# A nanobody against ribosomal protein bL25

Target, large ribosomal subunit protein bL25 from Actinomycetes: MSDENRLVAAVRTEFGKGAARRARRDGQVPAVLYGHGEDPRHLNVPSREFAAILRAHGTNAVLTLDIDGKEQVALTKSVVVHPIRNYIEHADLLVIKKGEKVTVDVPVVVTGEAASGTLVAQDAATVSLEADALHIPEQIEVSVEGLEVGTQILANQLELPKGATLQADEELLIVNVVAAPTAADLEEETGEAEGETAAAPAEEGAES

Starting nanobody (VHH): EVQLVESGGGLVQAGGSLRLSCVASGITIRNYLMAWYRQPPGNERDWVATIHEDYTNYADSVKGRFTVSRDNAKNTLYLQMNSLEPEDTATYYCWDHRDEIWGQGTLVTVSS

Folding the sequences together gives this model.
């Protein structure tokens, strides 16, 4: 398994959009390797092998890069995928060392089924965590099982694996459980948008 | 189209301070790995500082004197340079790694 995360990387000598397009056409992904007080290094990594690693281990995969015969362990910090053509445009790779803690964005996956008549709105797709670089969770699951209208799940309410700590705003909204609209609810909601909250007449001057 | 425009360079005496700005358009700087480089007269371009999210790194020659930061509301990258030395004389460039774009540069001259 760890041998499958090995990539032969080449130091890039040409830059710019034309060079990046040629690299991608040739089956390479432009990447930057940064961190630990050193000049960022610009690399090309093999697209097919990199994609396979990301499919198997997620977008925060730890890589062993072979750069001119020298090994470098790196964390995949971000991957940019072309929104229309679905190829990997670019990757940001962070130098890591054994035992080091890093800050990463980890996908949040909603599980379970909320109460009848609800709509689950996921407001954040990822959450920023600090974790051991070699033990980064591939995802954080959040259960909405049985939750009712008006329930919100904030970042500080997520169940984090051992050793991970929240690095996002603690009050960041992750999930909001709201009422699913019905025809009657839609008509009622439209009327309330024009009126007051009181049960009395909807006229503004009558409040009261 | 992505553009990077540096400003804030000028002549300053040794020991002085200067803040460089890099205004970005066509990208949201918050999401990008950004860097400052400098090219001293007659020399090759040298890395100065990198910022990505909360992560910052500095070349040893500027560590403790320079601070990279950004203002996401203004889409602007900053380099605060304190305790300037004549060796800091260079044209300073902003770099957007993802689009691989340089700015035009801003000249800093530190007199003794």
């Amino acid at each position: 398994m760890s041998d499958e995360n090995r990539l032969v990387a080449a130091v890039r000598t040409e830059f710019g959009k034309g060079a990046a397009r040629r690299a991608r056409r040739d089956g390479q992904v432009p990447a930057v390797l940064y961190g630990h007080g050193e000049d960022p290094r610009h690399l090309n990594v093999p697209s097919r092998e990199f994609a396979a690693i990301l499919r198997a281990h997620g977008t925060n995969a730890v890589l062993t890069l072979d750069i001119d015969g020298k090994e470098q362990v790196a964390l995949t910090k971000s991957v940019v995928v072309h929104p229309i053509r679905n190829y990997i445009e670019h990757a940001d790779l962070l130098v890591i060392k054994k035992g080091e803690k890093v800050t990463v964005d980890v996908p949040v996956v909603v599980t379970g089924e909320a109460a009848s008549g609800t709509l689950v709105a996921q407001d954040a797709a990822t959450v920023s965590l600090e974790a051991d670089a070699l033990h980064i969770p591939e995802q954080i699951e959040v259960s909405v099982e049985g939750l009712e209208v008006g329930t919100q799940i904030l970042a500080n309410q997520l169940e984090l694996p051992k050793g991970a700590t929240l690095q996002a705003d603690e009050e960041l909204l992750i999930v909001n459980v709201v009422a699913a609209p019905t025809a009657a609810d839609l008509e009622e909601e439209t009327g309330e948008a024009e009126g007051e909250t009181a049960a009395a007449p909807a006229e503004e001057g009558a409040e009261s | 189209e992505v553009q990077l425009v540096e400003s804030g360079g000028g002549l300053v005496q040794a020991g002085g301070s200067l803040r460089l700005s890099c205004v970005a358009s066509g990208i949201t700087i918050r999401n990008y790995l950004m860097a400052w480089y400098r090219q001293p007269p007659g020399n090759e371009r040298d890395w100065v500082a990198t910022i990505h999210e909360d992560y910052t790194n500095y070349a040893d020659s500027v560590k403790g004197r320079f601070t990279v930061s950004r203002d996401n509301a203004k889409n602007t990258l900053y380099l605060q340079m304190n305790s300037l030395e004549p060796e800091d004389t260079a044209t300073y460039y902003c770099w957007d790694h993802r689009d691989e774009i340089w700015g035009q540069g801003t000249l800093v001259t530190v007199s003794s």

The site spans the target's strand residues Val32, Tyr34, His42, Lys77, His90 and Asp92, the loop from Gly35 to Pro40, and loop residues Arg12, Phe15 and Gly16. Numbering is sequential along each chain, with no antibody scheme.

All structures and binding changes here come from a computer model, and none is measured. Each step makes swaps in the template, the best nanobody so far, and is compared with it.

## CDR1 and CDR2 at the target's strands

Step 1 is T50F+H52L. In CDR2, Thr50 grazes target Pro40, while His52 rests against target Tyr34 and Asp92 and hydrogen-bonds to the latter. Predicted affinity falls, and the model finds no reliable placement for the nanobody. Leucine cannot make that hydrogen bond and phenylalanine needs more room than threonine, so either could be responsible.

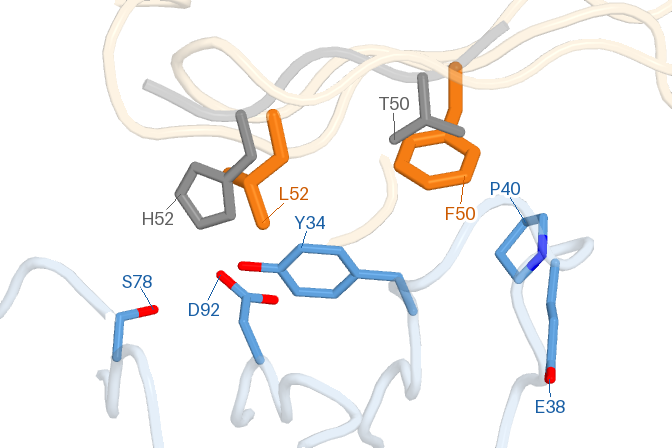
T50F+H52L near target Tyr34, Pro40 and Asp92, with old side chains gray, new ones orange and target residues blue. In every panel, a dashed line is a polar contact in that particular model; a bond that most other predictions lack is treated as absent in the text.

Step 2, L33Y+E53Q, changes CDR1's Leu33, which lies on target Val32 and Tyr34, and Glu53, which forms a salt bridge with target Lys77. Computed binding holds about level, so the template stays. Tyr33 keeps both contacts and adds a backbone hydrogen bond with target Asp92. Gln53 hydrogen-bonds to Lys77, and His52 gains a bond to target Ser78. These bonds may offset the lost charge pairing.

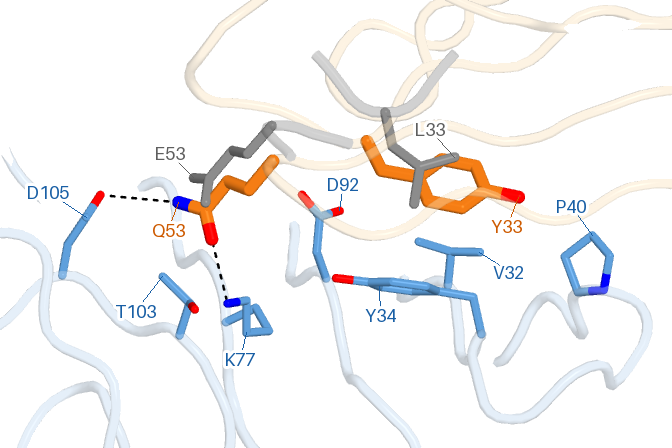
L33Y+E53Q beside target Val32, Tyr34, Lys77 and Asp92.

In step 3, L33W+H52D replaces both the leucine on target Val32 and Tyr34 and the histidine bonded to target Asp92. The pair is predicted to diminish binding, leaving the docking uncertain. An aspartate could repel Asp92, and tryptophan may be too bulky.

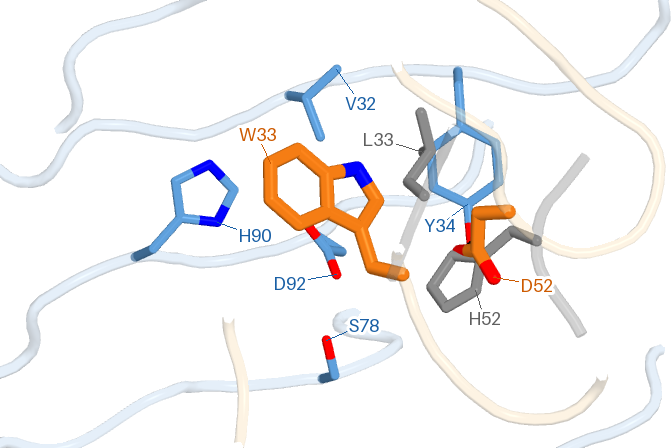
L33W+H52D with target Val32, Tyr34 and Asp92.

Step 4 combines N31D+L33P+E53D. Asn31 has no lasting target contact, Leu33 covers target Val32 and Tyr34, and Glu53 pairs with target Lys77. The modelled interface deteriorates, with no dependable structure to inspect. Proline removes a backbone NH and restricts the chain, which could distort CDR1, though the three swaps cannot be separated.

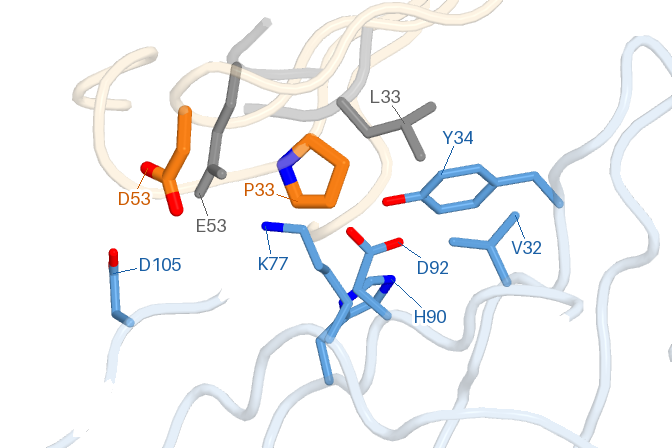
L33P+E53D near target Val32, Tyr34 and Lys77.

Step 5 tries L33E+Y58F, at the same leucine and at Tyr58, which only brushes target Gly37. Computed binding goes down, and the complex is not placed with confidence. Putting a charge against the largely nonpolar surface of target Val32 and Tyr34 is a plausible cause.

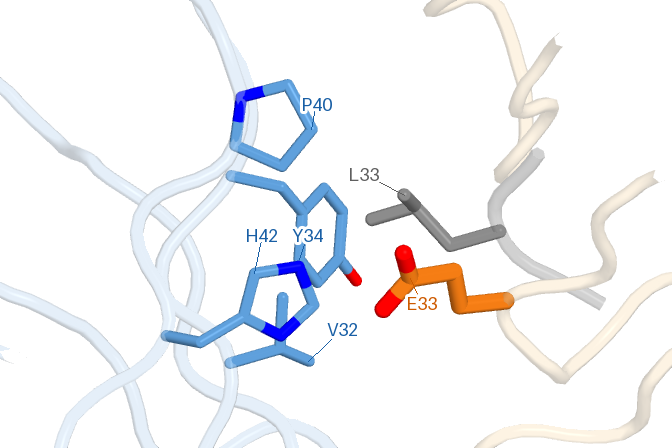
L33E beside target Val32 and Tyr34.

Step 6, L33Q+Y55M, pairs another swap of Leu33 with one of Tyr55, whose ring meets target Tyr34, Gly35 and Leu94. Predicted affinity falls, again without a trustworthy binding geometry. A polar amide and a flexible methionine may cover the area around target Tyr34 less well. The starting nanobody remains the template.

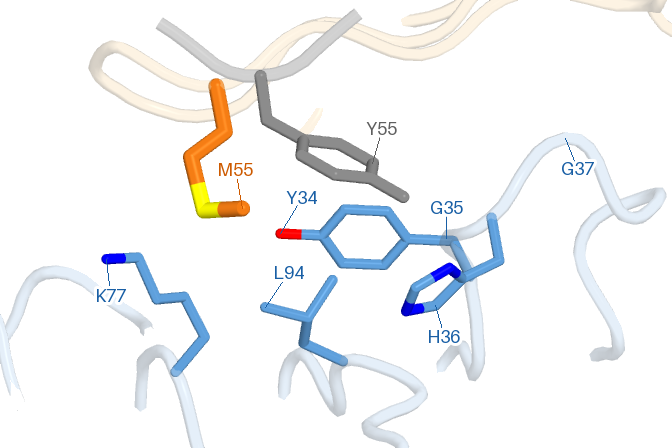
Y55M with target Tyr34, Gly35 and Leu94.

## CDR3 and its neighbouring loops

Step 7 is L33V+H97Y. Leu33 sits on target Val32 and Tyr34, and CDR3's His97 contacts target Val32 and His42, hydrogen-bonding to the latter. The modelled interface improves, and both swaps enter the template. Val33 lies against target Tyr34 and Asp92. Tyr97 spreads across target Val32, Pro40 and His42, while Trp95 now supplies a hydrogen bond to His42. The smaller valine and larger ring may share this surface better, but neither earns the credit alone.

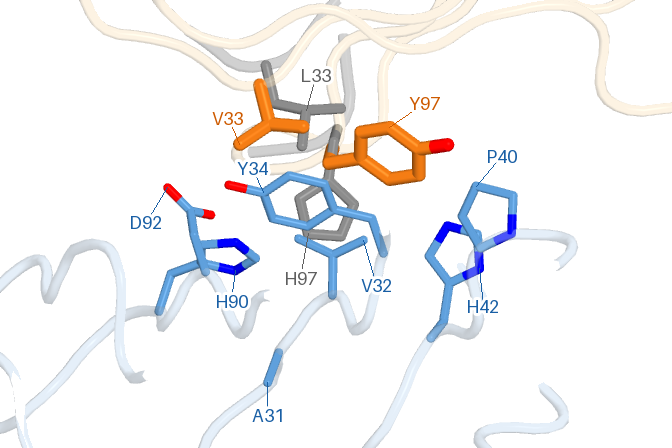
L33V+H97Y among target Val32, Tyr34, Pro40, His42 and Asp92.

Step 8 makes the single swap H52F. In this template, His52 hydrogen-bonds to target Tyr34 and touches both it and target Lys77. Predicted affinity falls steeply, and no convincing arrangement of the complex emerges. Phenylalanine keeps a flat ring but is larger and has no polar atoms, suggesting that histidine's size or hydrogen bonding matters here.

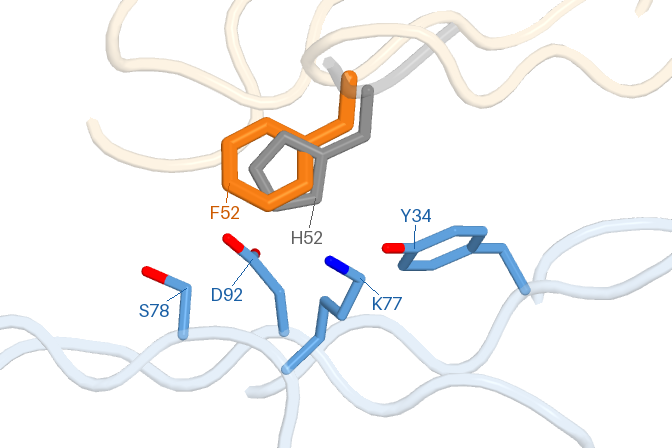
H52F near target Tyr34, Lys77 and Asp92.

In step 9, I101E changes a CDR3 isoleucine that just reaches target Lys17. The swap is predicted to boost binding and is carried forward. Glu101 lies along Lys17 and forms a salt bridge with it, a likely source of the gain over isoleucine in this template.

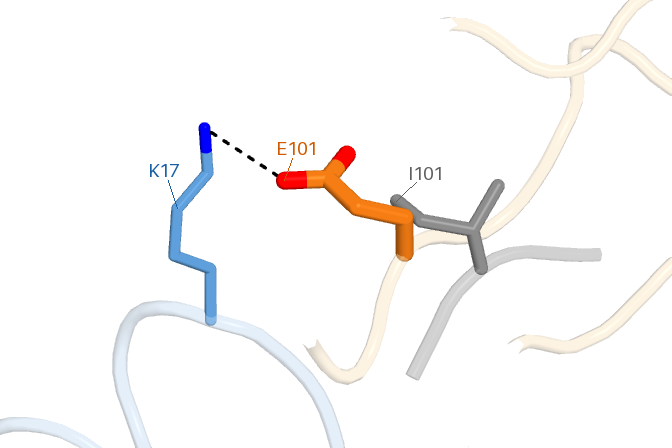
I101E beside target Lys17.

Step 10 applies N31D+W95Y+E101I. Asn31 makes no regular contact, Trp95 touches target Phe15 and His42 and hydrogen-bonds to His42, and Glu101 holds the bridge to target Lys17. Computed binding goes up, making this the template, with isoleucine back at 101.

Tyr95 keeps the contact and bond with His42, Asp31 lightly touches target Asp92, and Ile101 has no stable partner. Elsewhere, the nanobody's Trp47, Thr50 and His52 gain contacts with target Gly37, Pro40 and Asp92 respectively, while Asn57 loses a bond to the backbone of target Glu38. The smaller ring at 95 may let the nanobody settle more closely, though no swap is isolated. The Lys17 bridge appears dispensable.

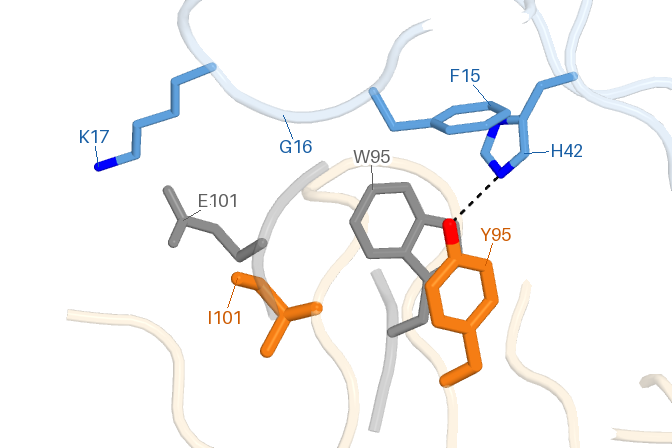
W95Y+E101I with target Phe15, Lys17 and His42.

## CDR2 along target Tyr34 and the adjoining loop

Step 11 is Y32R+H52F. The nanobody's Tyr32 has no consistent target contact, while His52 bonds to target Tyr34 and lies against it and target Asp92. The modelled interface deteriorates. Arg32 finds no partner either, and Phe52 meets target Tyr34 and Lys77 without a hydrogen bond. CDR3's Arg98 also loses a salt bridge to Asp92. The missing polar links probably contribute.

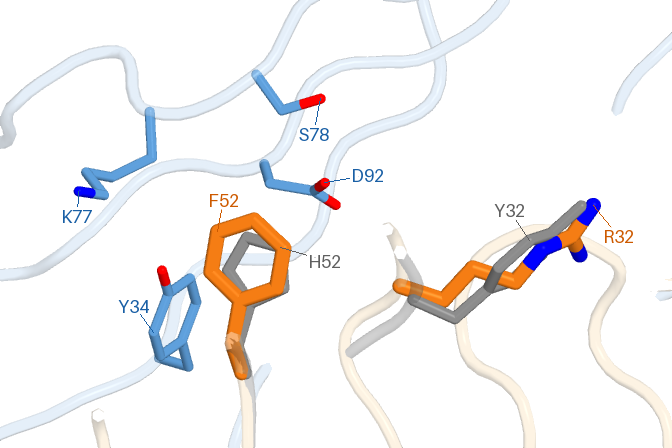
Y32R+H52F near target Tyr34, Lys77 and Asp92.

Step 12, H52F+E53D, alters the histidine bonded to target Tyr34 and the glutamate paired with target Lys77. Computed binding goes down. The shorter Asp53 still bridges to Lys77, while Phe52 touches target Tyr34 and Ser78 but bonds to neither. With the charge pair intact, position 52 is the likelier cause.

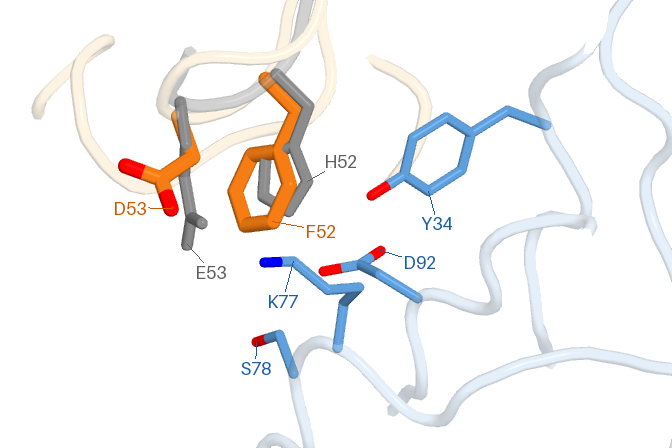
H52F+E53D beside target Tyr34, Lys77 and Ser78.

Step 13 changes the same partners of target Tyr34 and Lys77 with H52A+E53D. This is predicted to diminish binding. Asp53 again keeps the bridge, and Ala52 retains only a nonpolar contact with Tyr34. Since small and large replacements both fare worse, the lost hydrogen bond is a better common explanation than crowding, although Asp53 may add a cost.

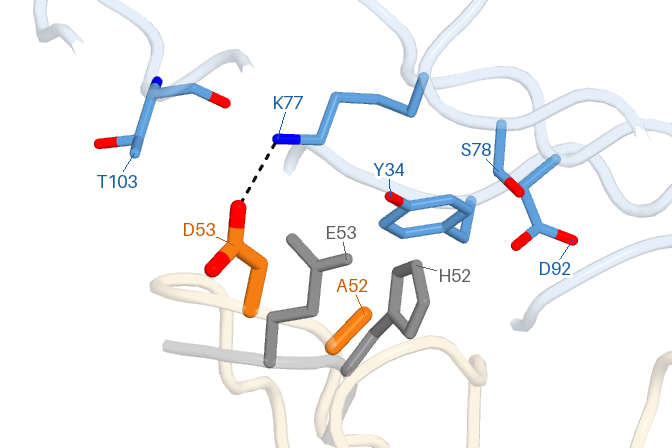
H52A+E53D with target Tyr34, Lys77 and Asp92.

Step 14 is M34L+N57G. The nanobody's Met34 has no steady partner on the target, and Asn57 hydrogen-bonds to the backbone of target Gly37. Predicted affinity rises, and the template takes both swaps. Leu34 likewise stays out of the interface, and Gly57 only skims Gly37. Tyr55 now bonds to the Gly37 backbone and leaves target Leu94, while His52 loses touch with target Asp92. Removing a side chain may let CDR2 approach the target loop, though an internal effect of Leu34 is also possible.

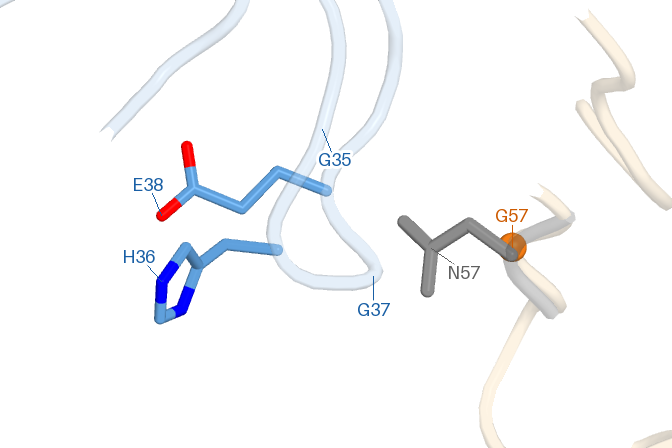
N57G beside target Gly35, His36, Gly37 and Glu38.

## Across the CDR loops

In step 15, Y97E+E100K changes two CDR3 residues. Tyr97 covers target Val32, Pro40 and His42. Glu100 bridges to target Arg12, bonds to the backbone of target Gly16, and lies against target Phe15, Gly16 and His42. The modelled interface deteriorates. Both new residues hydrogen-bond to His42, and Glu97 keeps the tyrosine's neighbours, but Lys100 puts a positive charge near Arg12. Tyr95 loses its hold on His42, and Val33 loses target Val32. Repulsion and displaced contacts probably outweigh the new bonds.

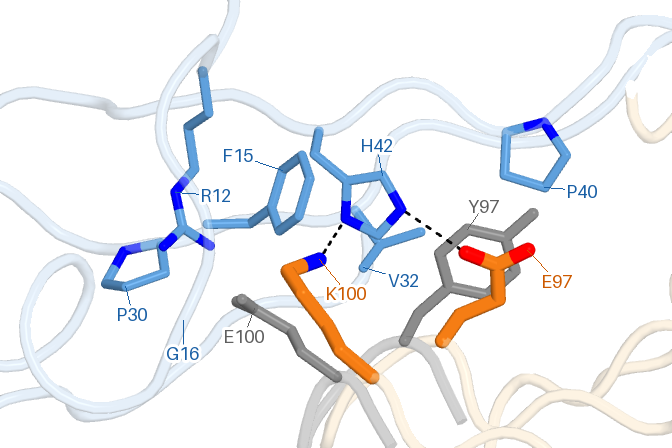
Y97E+E100K among target Arg12, Phe15, Val32, Pro40 and His42.

Step 16 brings V33K+Y58N+Y97R. Val33 contacts target Val32, Tyr34 and Asp92, Tyr58 grazes target Gly37, and Tyr97 spans target Val32, Pro40 and His42. Computed binding goes down sharply, and the model cannot settle on a complex. Two long, positive side chains around target Val32 may be costly to bury and may repel each other.

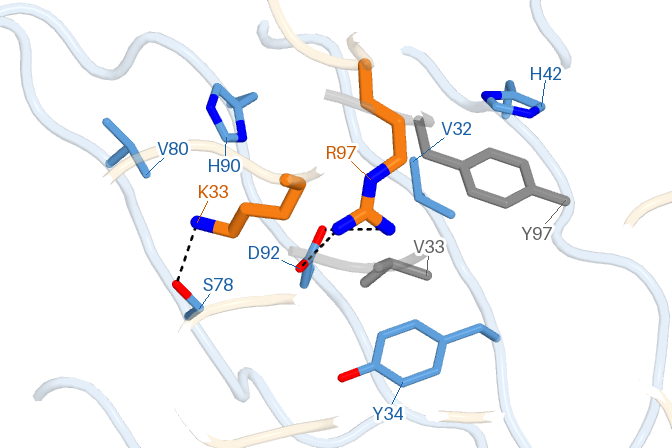
V33K+Y97R near target Val32, Tyr34, His42 and Asp92.

Step 17 is Y55F+G57A+Y95W. Tyr55 rests on target Tyr34 and Gly35 and bonds to the backbone of target His36 and Gly37. Gly57 skims Gly37, and Tyr95 touches and bonds to target His42. The combination is predicted to diminish binding greatly. Phe55 keeps the ring contacts but loses both hydrogen bonds. Ala57 and Trp95 make much the same contacts as their predecessors, though Glu100 loses touch with His42. The missing hydroxyl at 55 is the clearest suspect, but it is not tested alone.

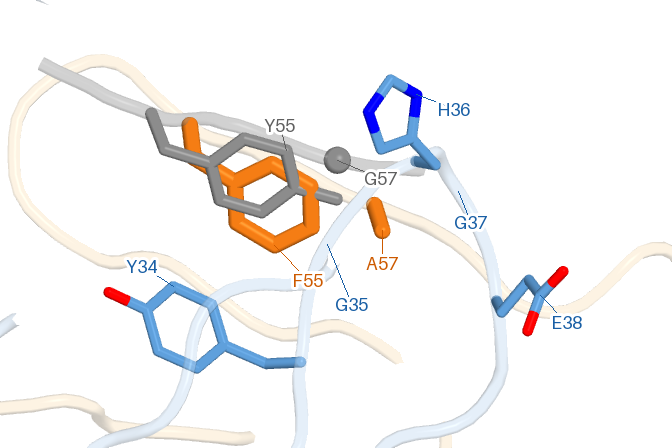
Y55F+G57A along target Tyr34, Gly35, His36 and Gly37.

Step 18, V33P+Y55S, replaces the valine on target Val32, Tyr34 and Asp92 and the tyrosine bonded to the target's His36 and Gly37. Predicted affinity falls a long way, and the nanobody's position becomes uncertain. Serine has a hydroxyl but lacks tyrosine's reach and ring, and proline may strain CDR1.

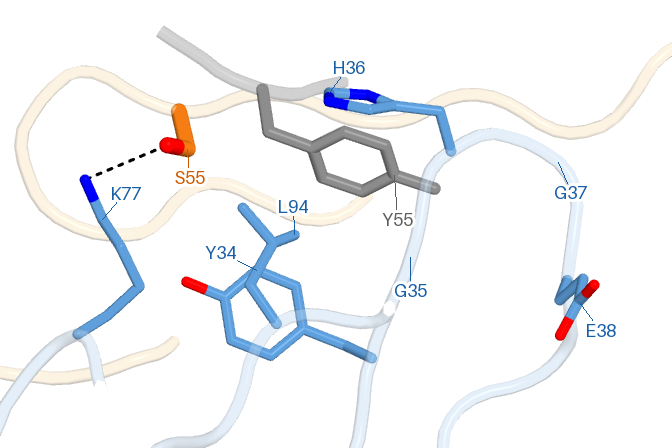
Y55S beside target Tyr34, Gly35, His36 and Gly37.

## The whole interface

The best design is the template from step 14, carrying N31D+L33V+M34L+N57G+W95Y+H97Y. Its predicted binding is far better than that of the start, and its interface is modelled with confidence.

Final nanobody: EVQLVESGGGLVQAGGSLRLSCVASGITIRDYVLAWYRQPPGNERDWVATIHEDYTGYADSVKGRFTVSRDNAKNTLYLQMNSLEPEDTATYYCYDYRDEIWGQGTLVTVSS

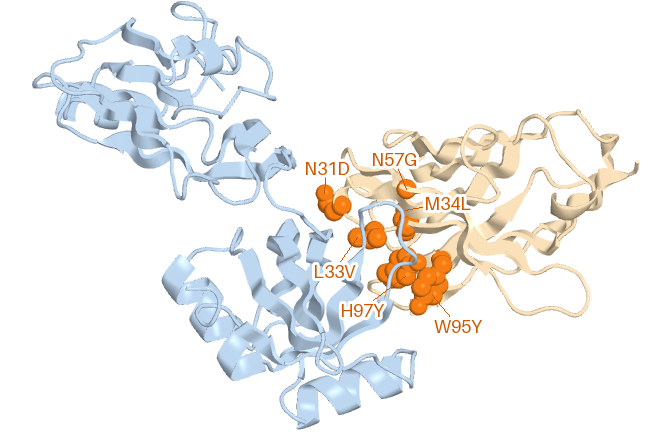
The final complex, with the target pale blue, the nanobody pale orange and side chains that differ from the start as orange spheres.

Around target Tyr34, the predictions favor a compact nonpolar valine at nanobody position 33, a hydrogen-bonding histidine at 52, and a tyrosine at 55 that reaches the backbone of target His36 and Gly37, with glycine nearby at 57. Position 53 suits an acidic or hydrogen-bonding partner for target Lys77. Framework Trp47 covers the target from Gly37 to Pro40, and Asp54 bonds to target Thr103, though neither is varied.

In CDR3, they favor tyrosines at 95 and 97 around target His42 and an acid at 100 facing target Arg12. Arg98, also unvaried, lies on target Val80 and His90.

The predictions disfavor replacing His52 or Tyr55, putting proline, tryptophan, glutamine or a charge at 33, and placing a charge at 97 or a positive residue at 100. Apart from H52F, these warnings rest on combined swaps, so each is less certain on its own.